# A minibinder for an HTH GntR-type domain-containing protein

The target was an HTH GntR-type domain-containing protein from Pseudomonadota.

Target sequence: MNNEKLGQDERLPLYQRLSDEILARIASGEWLPGQSIPTEAELTKLYGVAIGTVRKAVDTLVSEGLLERSQGRGTFVRRPSFNASFFRFFRQIDSSGSQAVPTSQVLSRTLEQPPQAVIHALILKKHEQVVHLERVRVIEGQRKFYEDIWLPGSKFSRLLDVDPGRFGNLLYPFYEQQCGQHVASAQETLTVESASAETARILEIEEGKPVVVIERIALGYDRLPIEYRVSRGAAEGFRYQVEIT

Starting binder: SDEPNDSNFAIPVEIKPFGLTDEQKKSVAERIEEVIRTHNLSDEAKEALAKVAEIFRKGGDIFAMFI

Predicted complex (target, then binder):
Amino acid sequence: MNNEKLGQDERLPLYQRLSDEILARIASGEWLPGQSIPTEAELTKLYGVAIGTVRKAVDTLVSEGLLERSQGRGTFVRRPSFNASFFRFFRQIDSSGSQAVPTSQVLSRTLEQPPQAVIHALILKKHEQVVHLERVRVIEGQRKFYEDIWLPGSKFSRLLDVDPGRFGNLLYPFYEQQCGQHVASAQETLTVESASAETARILEIEEGKPVVVIERIALGYDRLPIEYRVSRGAAEGFRYQVEIT
Amino acid sequence: SDEPNDSNFAIPVEIKPFGLTDEQKKSVAERIEEVIRTHNLSDEAKEALAKVAEIFRKGGDIFAMFI
């Protein structure tokens, strides 16, 4: 008799526990991005729960954009189109006559002890190390964006051994290929700060110049953090994007 | 002080799947525009934020730049 276990926090509503279990199976690789999950009838049988509970759990994940229904074809793990999203944004620049196809350069990668903000953002265990990447985006020969990226060492230490030339323009497909880590969603915060001496030197701008800051916590399908990132750009980094449309 | 303070706000974007809807992009743009109206920001910070808001209003997604 194979009754599958629901999520472990019995204080949660039953549909929430089922949703968490579905996401855990996706994160473990049992159901991959782009694949169907079992039907609602099959999930009812698999977990021994009422169809109304299953429907509510699946509806919740669909409303969150983690699953998608395809009428007559089933329910699928939604797969973000990272390549298409990136090139759509910059192809608009090219269509207007702009020549701004950006490249990326990893300036450094280190294994280090995380600062307190990184420990909090990634929910790190005591003494857990991080892979710290520093990256710039270059548009028309100029450094337009500077990124600090922190990744849990337990999940990403392989990146320290990869040939530096293998770091392409897009990291998220690279995380999947090298480390089996799938970014599903993110929480982001937009602010502005004055450029530090380091940011100013790297971006070749005046120290203290305002930079737009995008802070990101990227999550796997299990809602656990995969990446904490802080991306910085001065106003001129965004100018080409406005002009293409 | 009466000096501009470019760092006295934060615009959170709730947990989202990659690929914002047009409604979500409009909401982000509106929140940026409200910050521009209600905070004492330098002119250069206002210009930068206005560019970001305009990208979202035109159906762009600046967060996709950082993948």

All structures and changes in binding described here came from computation, not from experiment.

## Helix 2 and the strand region

Variant 1 carried p.Ala48Lys, p.Glu54Lys and p.Lys58Arg in the binder's helix 2, and scored far below the starting design. Ala48 had rested against the target's Ala235, Glu54 had touched its Val242, and Lys58 had hydrogen-bonded to the Val242 backbone. The variant could not be placed reliably. A charged lysine may have suited the nonpolar surface at position 48 poorly. The starting binder remained the working design.

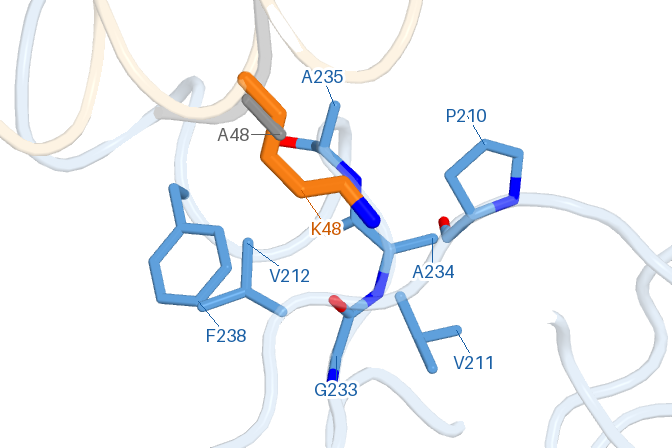
Replacement p.Ala48Lys overlaid on the earlier pose near target Val212, Ala235 and Phe238, with the old side chain gray, the new one orange and target residues blue. The close-ups each come from a single predicted structure, whose polar contacts are dashed; the text follows the consensus of the predictions, so the two can differ.

Variant 2, with p.Ile11Thr and p.Pro17Glu, was predicted to bind much worse. Strand residue Ile11 had met the target's Leu190 through both backbone hydrogen bonding and nonpolar contact, while loop residue Pro17 had lain against target Gly65 and Arg78. No dependable pose emerged. Threonine suits strands, but both replacements added polarity where nonpolar contact may have mattered.

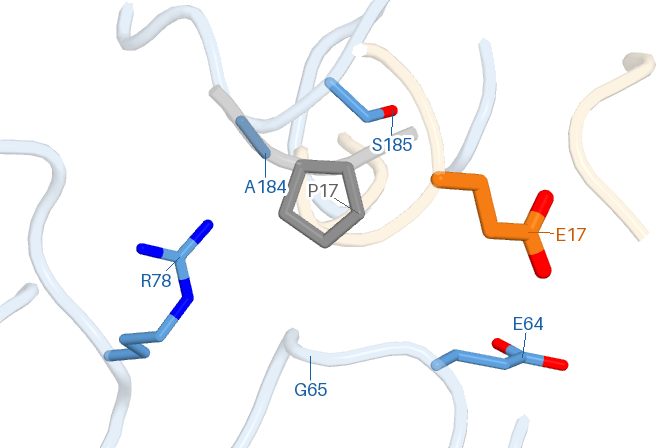
Replacement p.Pro17Glu overlaid on the earlier pose near target Gly65 and Arg78.

In variant 3, p.Phe9Tyr and p.Lys16Arg scored far below the working design. Phe9, in the loop before the strand, had covered target residues Leu190 to Val192, whereas Lys16 had only grazed target Ser185. The new placement was uncertain, though tyrosine's hydroxyl could have been costly to bury.

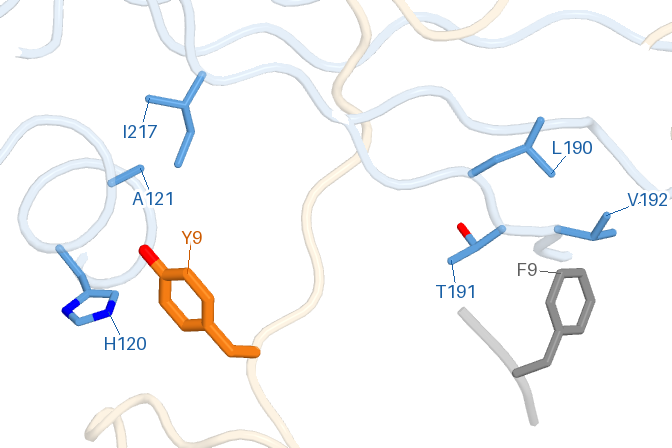
Replacement p.Phe9Tyr overlaid on the earlier pose near target Leu190, Thr191 and Val192.

## The C-terminal tail and its pocket

Variant 4 combined p.Ala45Thr, p.Phe66Glu and p.Ile67Phe, and was predicted to bind worse. In the binder's tail, Phe66 had nestled among target Phe145, Glu147, Ile214 and Ser231, its backbone hydrogen-bonded to Arg216 and Arg229. Ile67 had contacted target Phe82 and Tyr172, with backbone bonds to Arg135, Arg137 and Leu171.

The pose changed, leaving Glu66 near the like-charged target Glu243 and Phe67 scarcely engaged. Thr45, in helix 2, left target Pro210 and hydrogen-bonded to Glu236 and the Gly237 backbone, apparently too little to make up for the displaced tail.

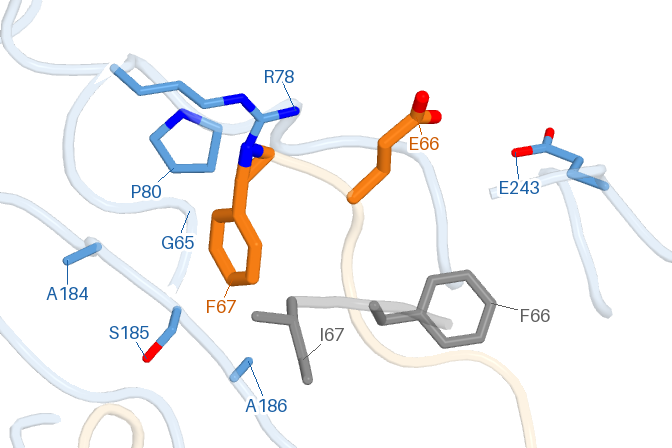
Replacements p.Ile67Phe and p.Phe66Glu near target Ala186 and Glu243, with the old binder overlaid on the new pose.

Variant 5 introduced p.Ala10His, p.Met65Val and p.Ile67Glu, and scored below the working design. Met65 had reached target Phe89, Phe90 and Phe145; in an altered pose, the shorter Val65 met Phe82 and Phe86 instead. Glu67 kept backbone bonds to target Arg135 and Arg137 and bonded to the Leu171 and Tyr172 backbones, but lost Phe82. His10 made no lasting contact where alanine had made little. Polar bonds perhaps could not replace the original nonpolar fit.

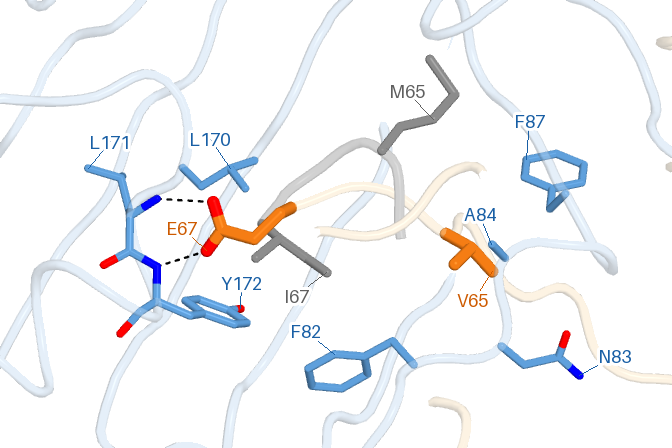
Replacements p.Ile67Glu and p.Met65Val near target Phe82, Leu170, Leu171 and Tyr172.

## The N-terminal segment and helix 2

Variant 6, carrying p.Ser7Ala and p.Phe9Met, was predicted to bind far worse. Loop residue Ser7 had only brushed target Val192, which Phe9 had contacted more fully. The model settled on no clear pose. Methionine is hydrophobic, but may have been a poor substitute for a flat, rigid ring.

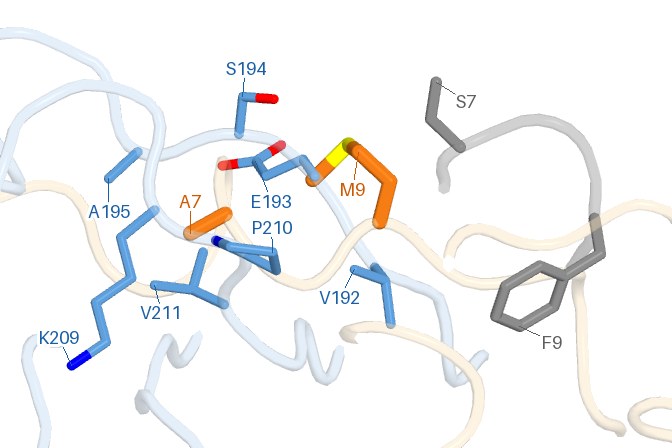
Replacements p.Phe9Met and p.Ser7Ala overlaid on the earlier pose near target Val192 and Glu193.

With p.Ile15Val, p.Glu44Leu and p.Leu49Pro, variant 7 scored far below the working design. Ile15 had lightly touched target Ser185 and Ala186. In helix 2, Glu44 had formed a salt bridge with target Lys209, and Leu49 had leaned on target Val192. The variant had no trustworthy pose. Proline lacks the amide hydrogen a helix needs, making it a plausible cause.

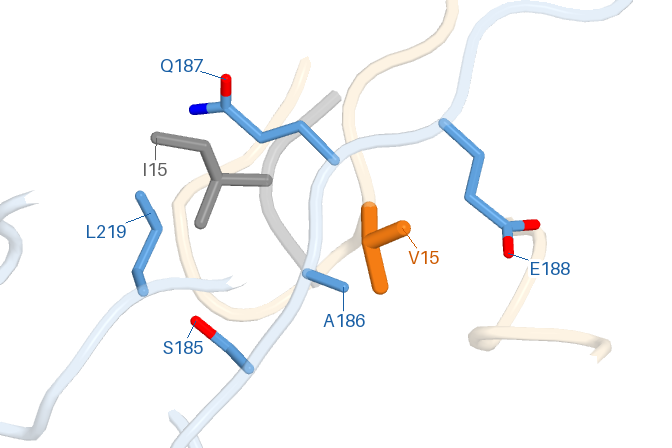
Replacement p.Ile15Val near target Ser185, Ala186 and Glu188.

Variant 8 paired p.Phe9Tyr with p.Lys16Ile and was predicted to bind much worse, with no reliable placement. Tyrosine at the position facing target Leu190 to Val192 had now fared badly alongside two different changes to the peripheral Lys16. That cast suspicion on the hydroxyl without isolating it.

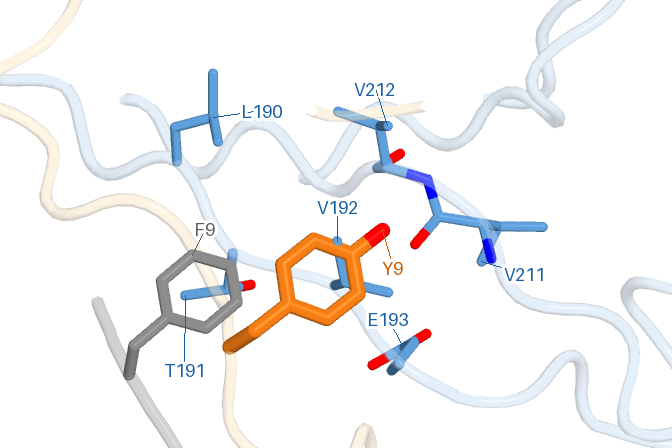
Replacement p.Phe9Tyr overlaid on the earlier pose near target Leu190, Val192 and Val212.

Variant 9 contained p.Phe9Trp, p.Glu54Met and p.Phe66Met, and scored below the working design. The binder shifted, so that Trp9 left target Leu190 to Val192 and merely skimmed Arg79, and Met54 lost target Val242. Met66 retained a backbone bond to target Arg216 but none of phenylalanine's side-chain contacts. Shape, as well as hydrophobicity, seemed to matter at positions 9 and 66.

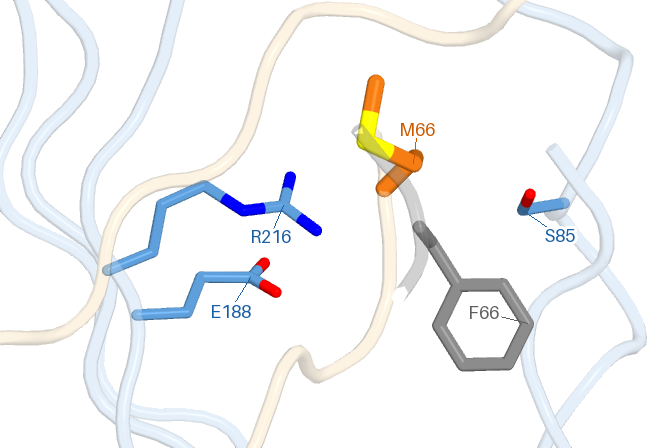
Replacement p.Phe66Met near target Ser85, Glu188 and Arg216, with the old binder overlaid on the new pose.

For variant 10, p.Glu14Gln, p.Ala45Ile and p.Ala48Pro gave far worse predicted binding. Glu14 had been marginal, near target Ala186, while the two alanines had faced target Pro210 and Ala235. The pose was unresolved. Proline and the β-branched isoleucine both favor helices less than alanine does, so helix 2 may have suffered.

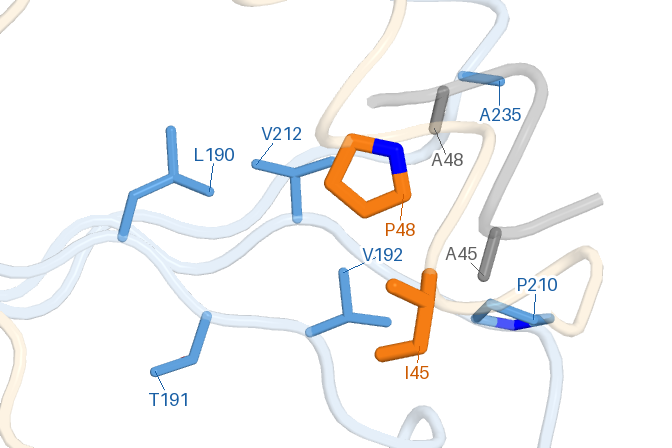
Replacements p.Ala48Pro and p.Ala45Ile overlaid on the earlier pose near target Pro210, Val212 and Ala235.

Variant 11 brought together p.Asp6Ala, p.Ile11Phe and p.Ala45Lys, and scored far below the working design. The original residues had touched target Val192, Leu190 and Pro210, respectively. No convincing pose remained, so the cause was unclear, although a ring at 11 or a long charged chain at 45 might have fitted badly.

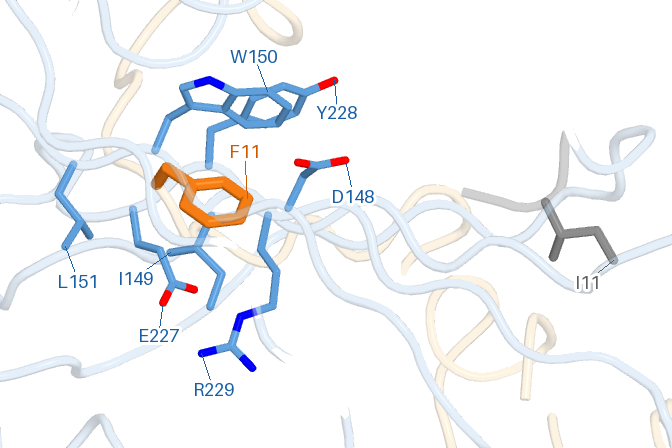
Replacement p.Ile11Phe overlaid on the earlier pose, with target Trp150, Tyr228 and Arg229 drawn.

## The loops and neighboring surfaces

Variant 12, made with p.Pro17Arg, p.Lys58Tyr and p.Phe63Asp, was predicted to bind far worse and could not be positioned with confidence. Pro17 had adjoined target Arg78, Lys58 had bonded to the target's Val242 backbone, and Phe63 had lain against target Glu188 and Ile214. Arg17 and Asp63 could each have faced a like charge, and aspartate also gave up an aromatic surface.

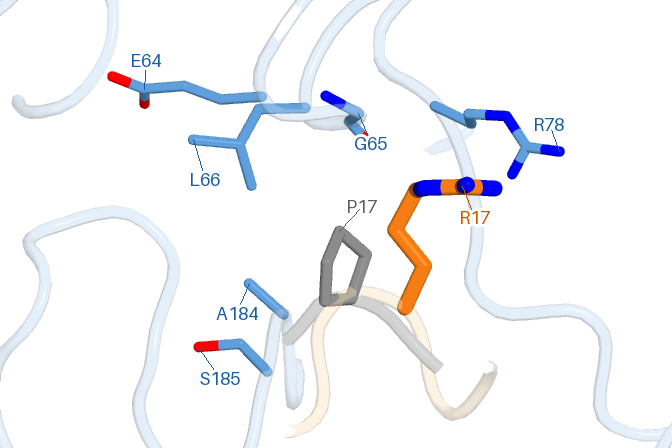
Replacement p.Pro17Arg near target Glu64, Gly65 and Arg78.

Variant 13 carried p.Glu14Lys, p.Ala45Leu and p.Ala64Val, and scored far below the working design, again without a credible pose. Glu14 and Ala64 had made only glancing contacts, the latter with target Ser85 and Phe86, and Ala45 had sat against target Pro210. The larger side chains might have caused crowding, but the contacts did not explain so large a drop.

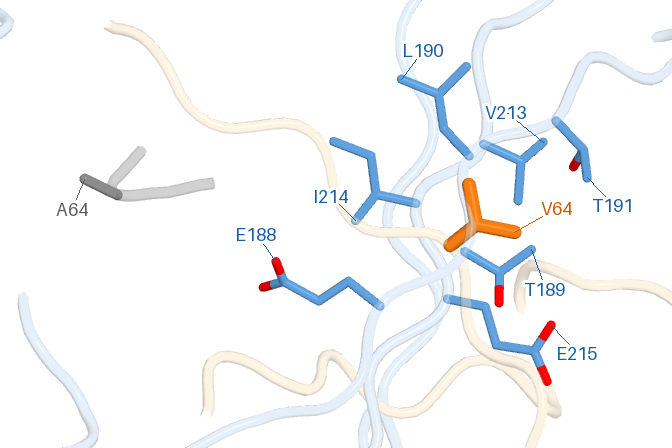
Replacement p.Ala64Val overlaid on the earlier pose, with target Glu188, Leu190 and Ile214 drawn.

Variant 14 carried p.Pro17Leu, p.Glu44Asp and p.Ala48Leu, and was predicted to bind better. Leu17 gave up target Gly65 but lay along Arg78, Arg79, Pro80 and Ala184. It also made a backbone hydrogen bond with Ala184, plausibly because leucine has the amide hydrogen that proline lacks. Glutamate and arginine have one too, so the uncharged side chain may also have mattered.

Leu48 extended beyond target Ala235 to Pro210, Val211, Val212 and Phe238, filling a hydrophobic patch without lysine's charge or proline's helix distortion. The shorter Asp44 kept target Pro210 but lost the Lys209 salt bridge. No replacement could be credited alone, and all three entered the working design.

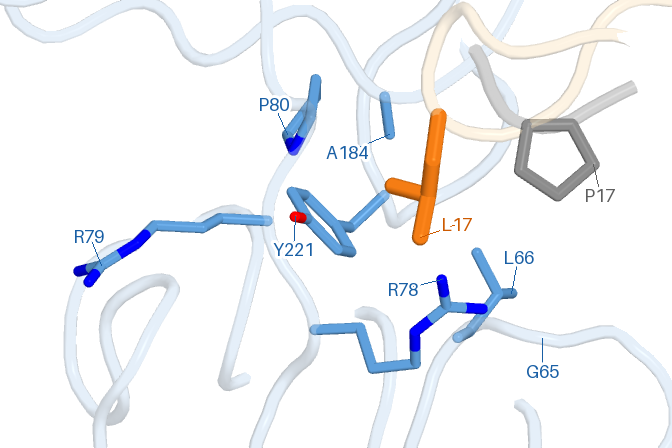
Replacement p.Pro17Leu near target Arg78, Arg79, Pro80 and Ala184.

Variant 15 added p.Gly19Ala and p.Lys25Leu, and scored above that new working design. Loop position 19 had no persistent target contact before or after. In helix 1, Leu25 just reached target Arg88, which lysine had not, while binder Ile62 lost its contact with target Ile214. These contacts did not account for the gain; a stiffer loop or less positive charge near Arg88 might have helped. Both replacements were carried forward.

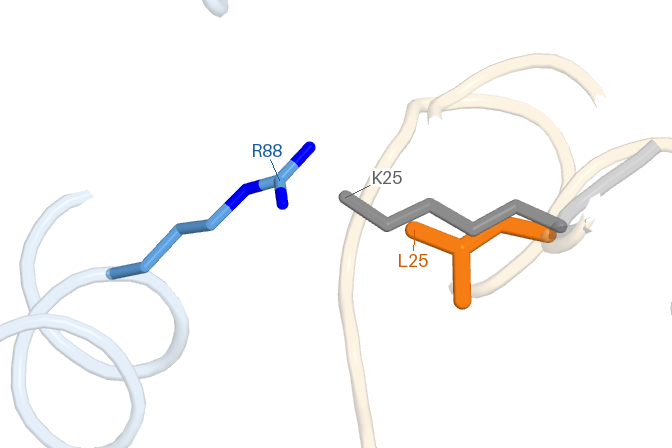
Replacement p.Lys25Leu beside target Arg88.

Variant 16, with p.Ile15Glu and p.Phe66Tyr, was predicted to bind far worse than the working design. By then, Ile15 was hydrogen-bonded backbone to backbone with target Ala186 and lay against Glu188, while Phe66 still occupied its pocket by target Phe145 and Ile214. The variant's pose was indeterminate. Glu15 could have been repelled by Glu188, and the pocket may not have accommodated a hydroxyl.

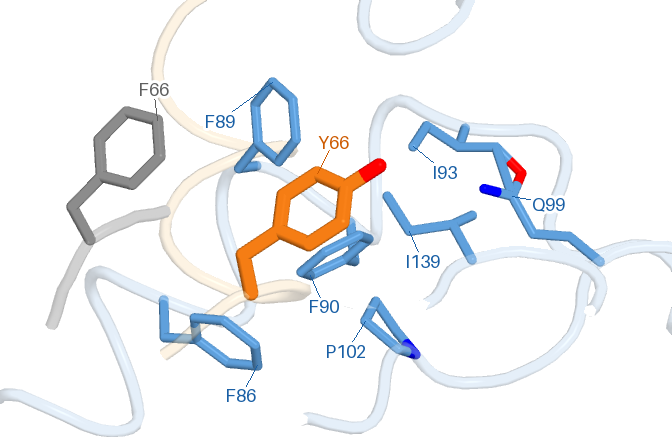
Replacement p.Phe66Tyr overlaid on the earlier pose, with target Phe86, Phe89 and Phe90 drawn.

## The interface as a whole

Variant 15 was the best design, combining p.Pro17Leu, p.Gly19Ala, p.Lys25Leu, p.Glu44Asp and p.Ala48Leu. It scored far above the start, and its interface was modelled with confidence.

Final binder: SDEPNDSNFAIPVEIKLFALTDEQLKSVAERIEEVIRTHNLSDDAKELLAKVAEIFRKGGDIFAMFI

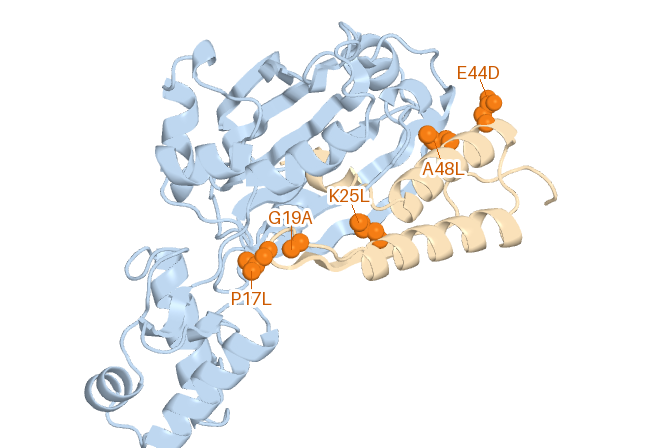
The final complex, with the target pale blue, the binder pale orange and side chains that differ from the start shown as orange spheres.

The predictions favored a binder strand paired along the target's edge, with Ile11, Val13, Ile15 and Leu17 bonding through their backbones to target Leu190, Glu188, Ala186 and Ala184. Phenylalanines flanked it, Phe9 against target Val192 and Phe18 against target Phe82 and Tyr172. Helix 2 was best with a nonpolar face: Leu48, Val52 and Ile55 around target Phe238, and Leu49 on target Val192. The binder's Asp22 supplied a salt bridge to target Arg88.

In the tail, the predictions favored aromatic Phe63 and Phe66, a long nonpolar Met65 and an aliphatic Ile67, with the backbone engaging target Arg137, Arg216, Arg229 and Leu171. Because replacements were always tested together, the cautions applied to combinations. The predictions disfavored variants with proline in helix 2, charge at positions 15, 17, 48, 63 or 67, larger residues at 45, or any of the tested substitutes for Phe9, Ile11 and Phe66.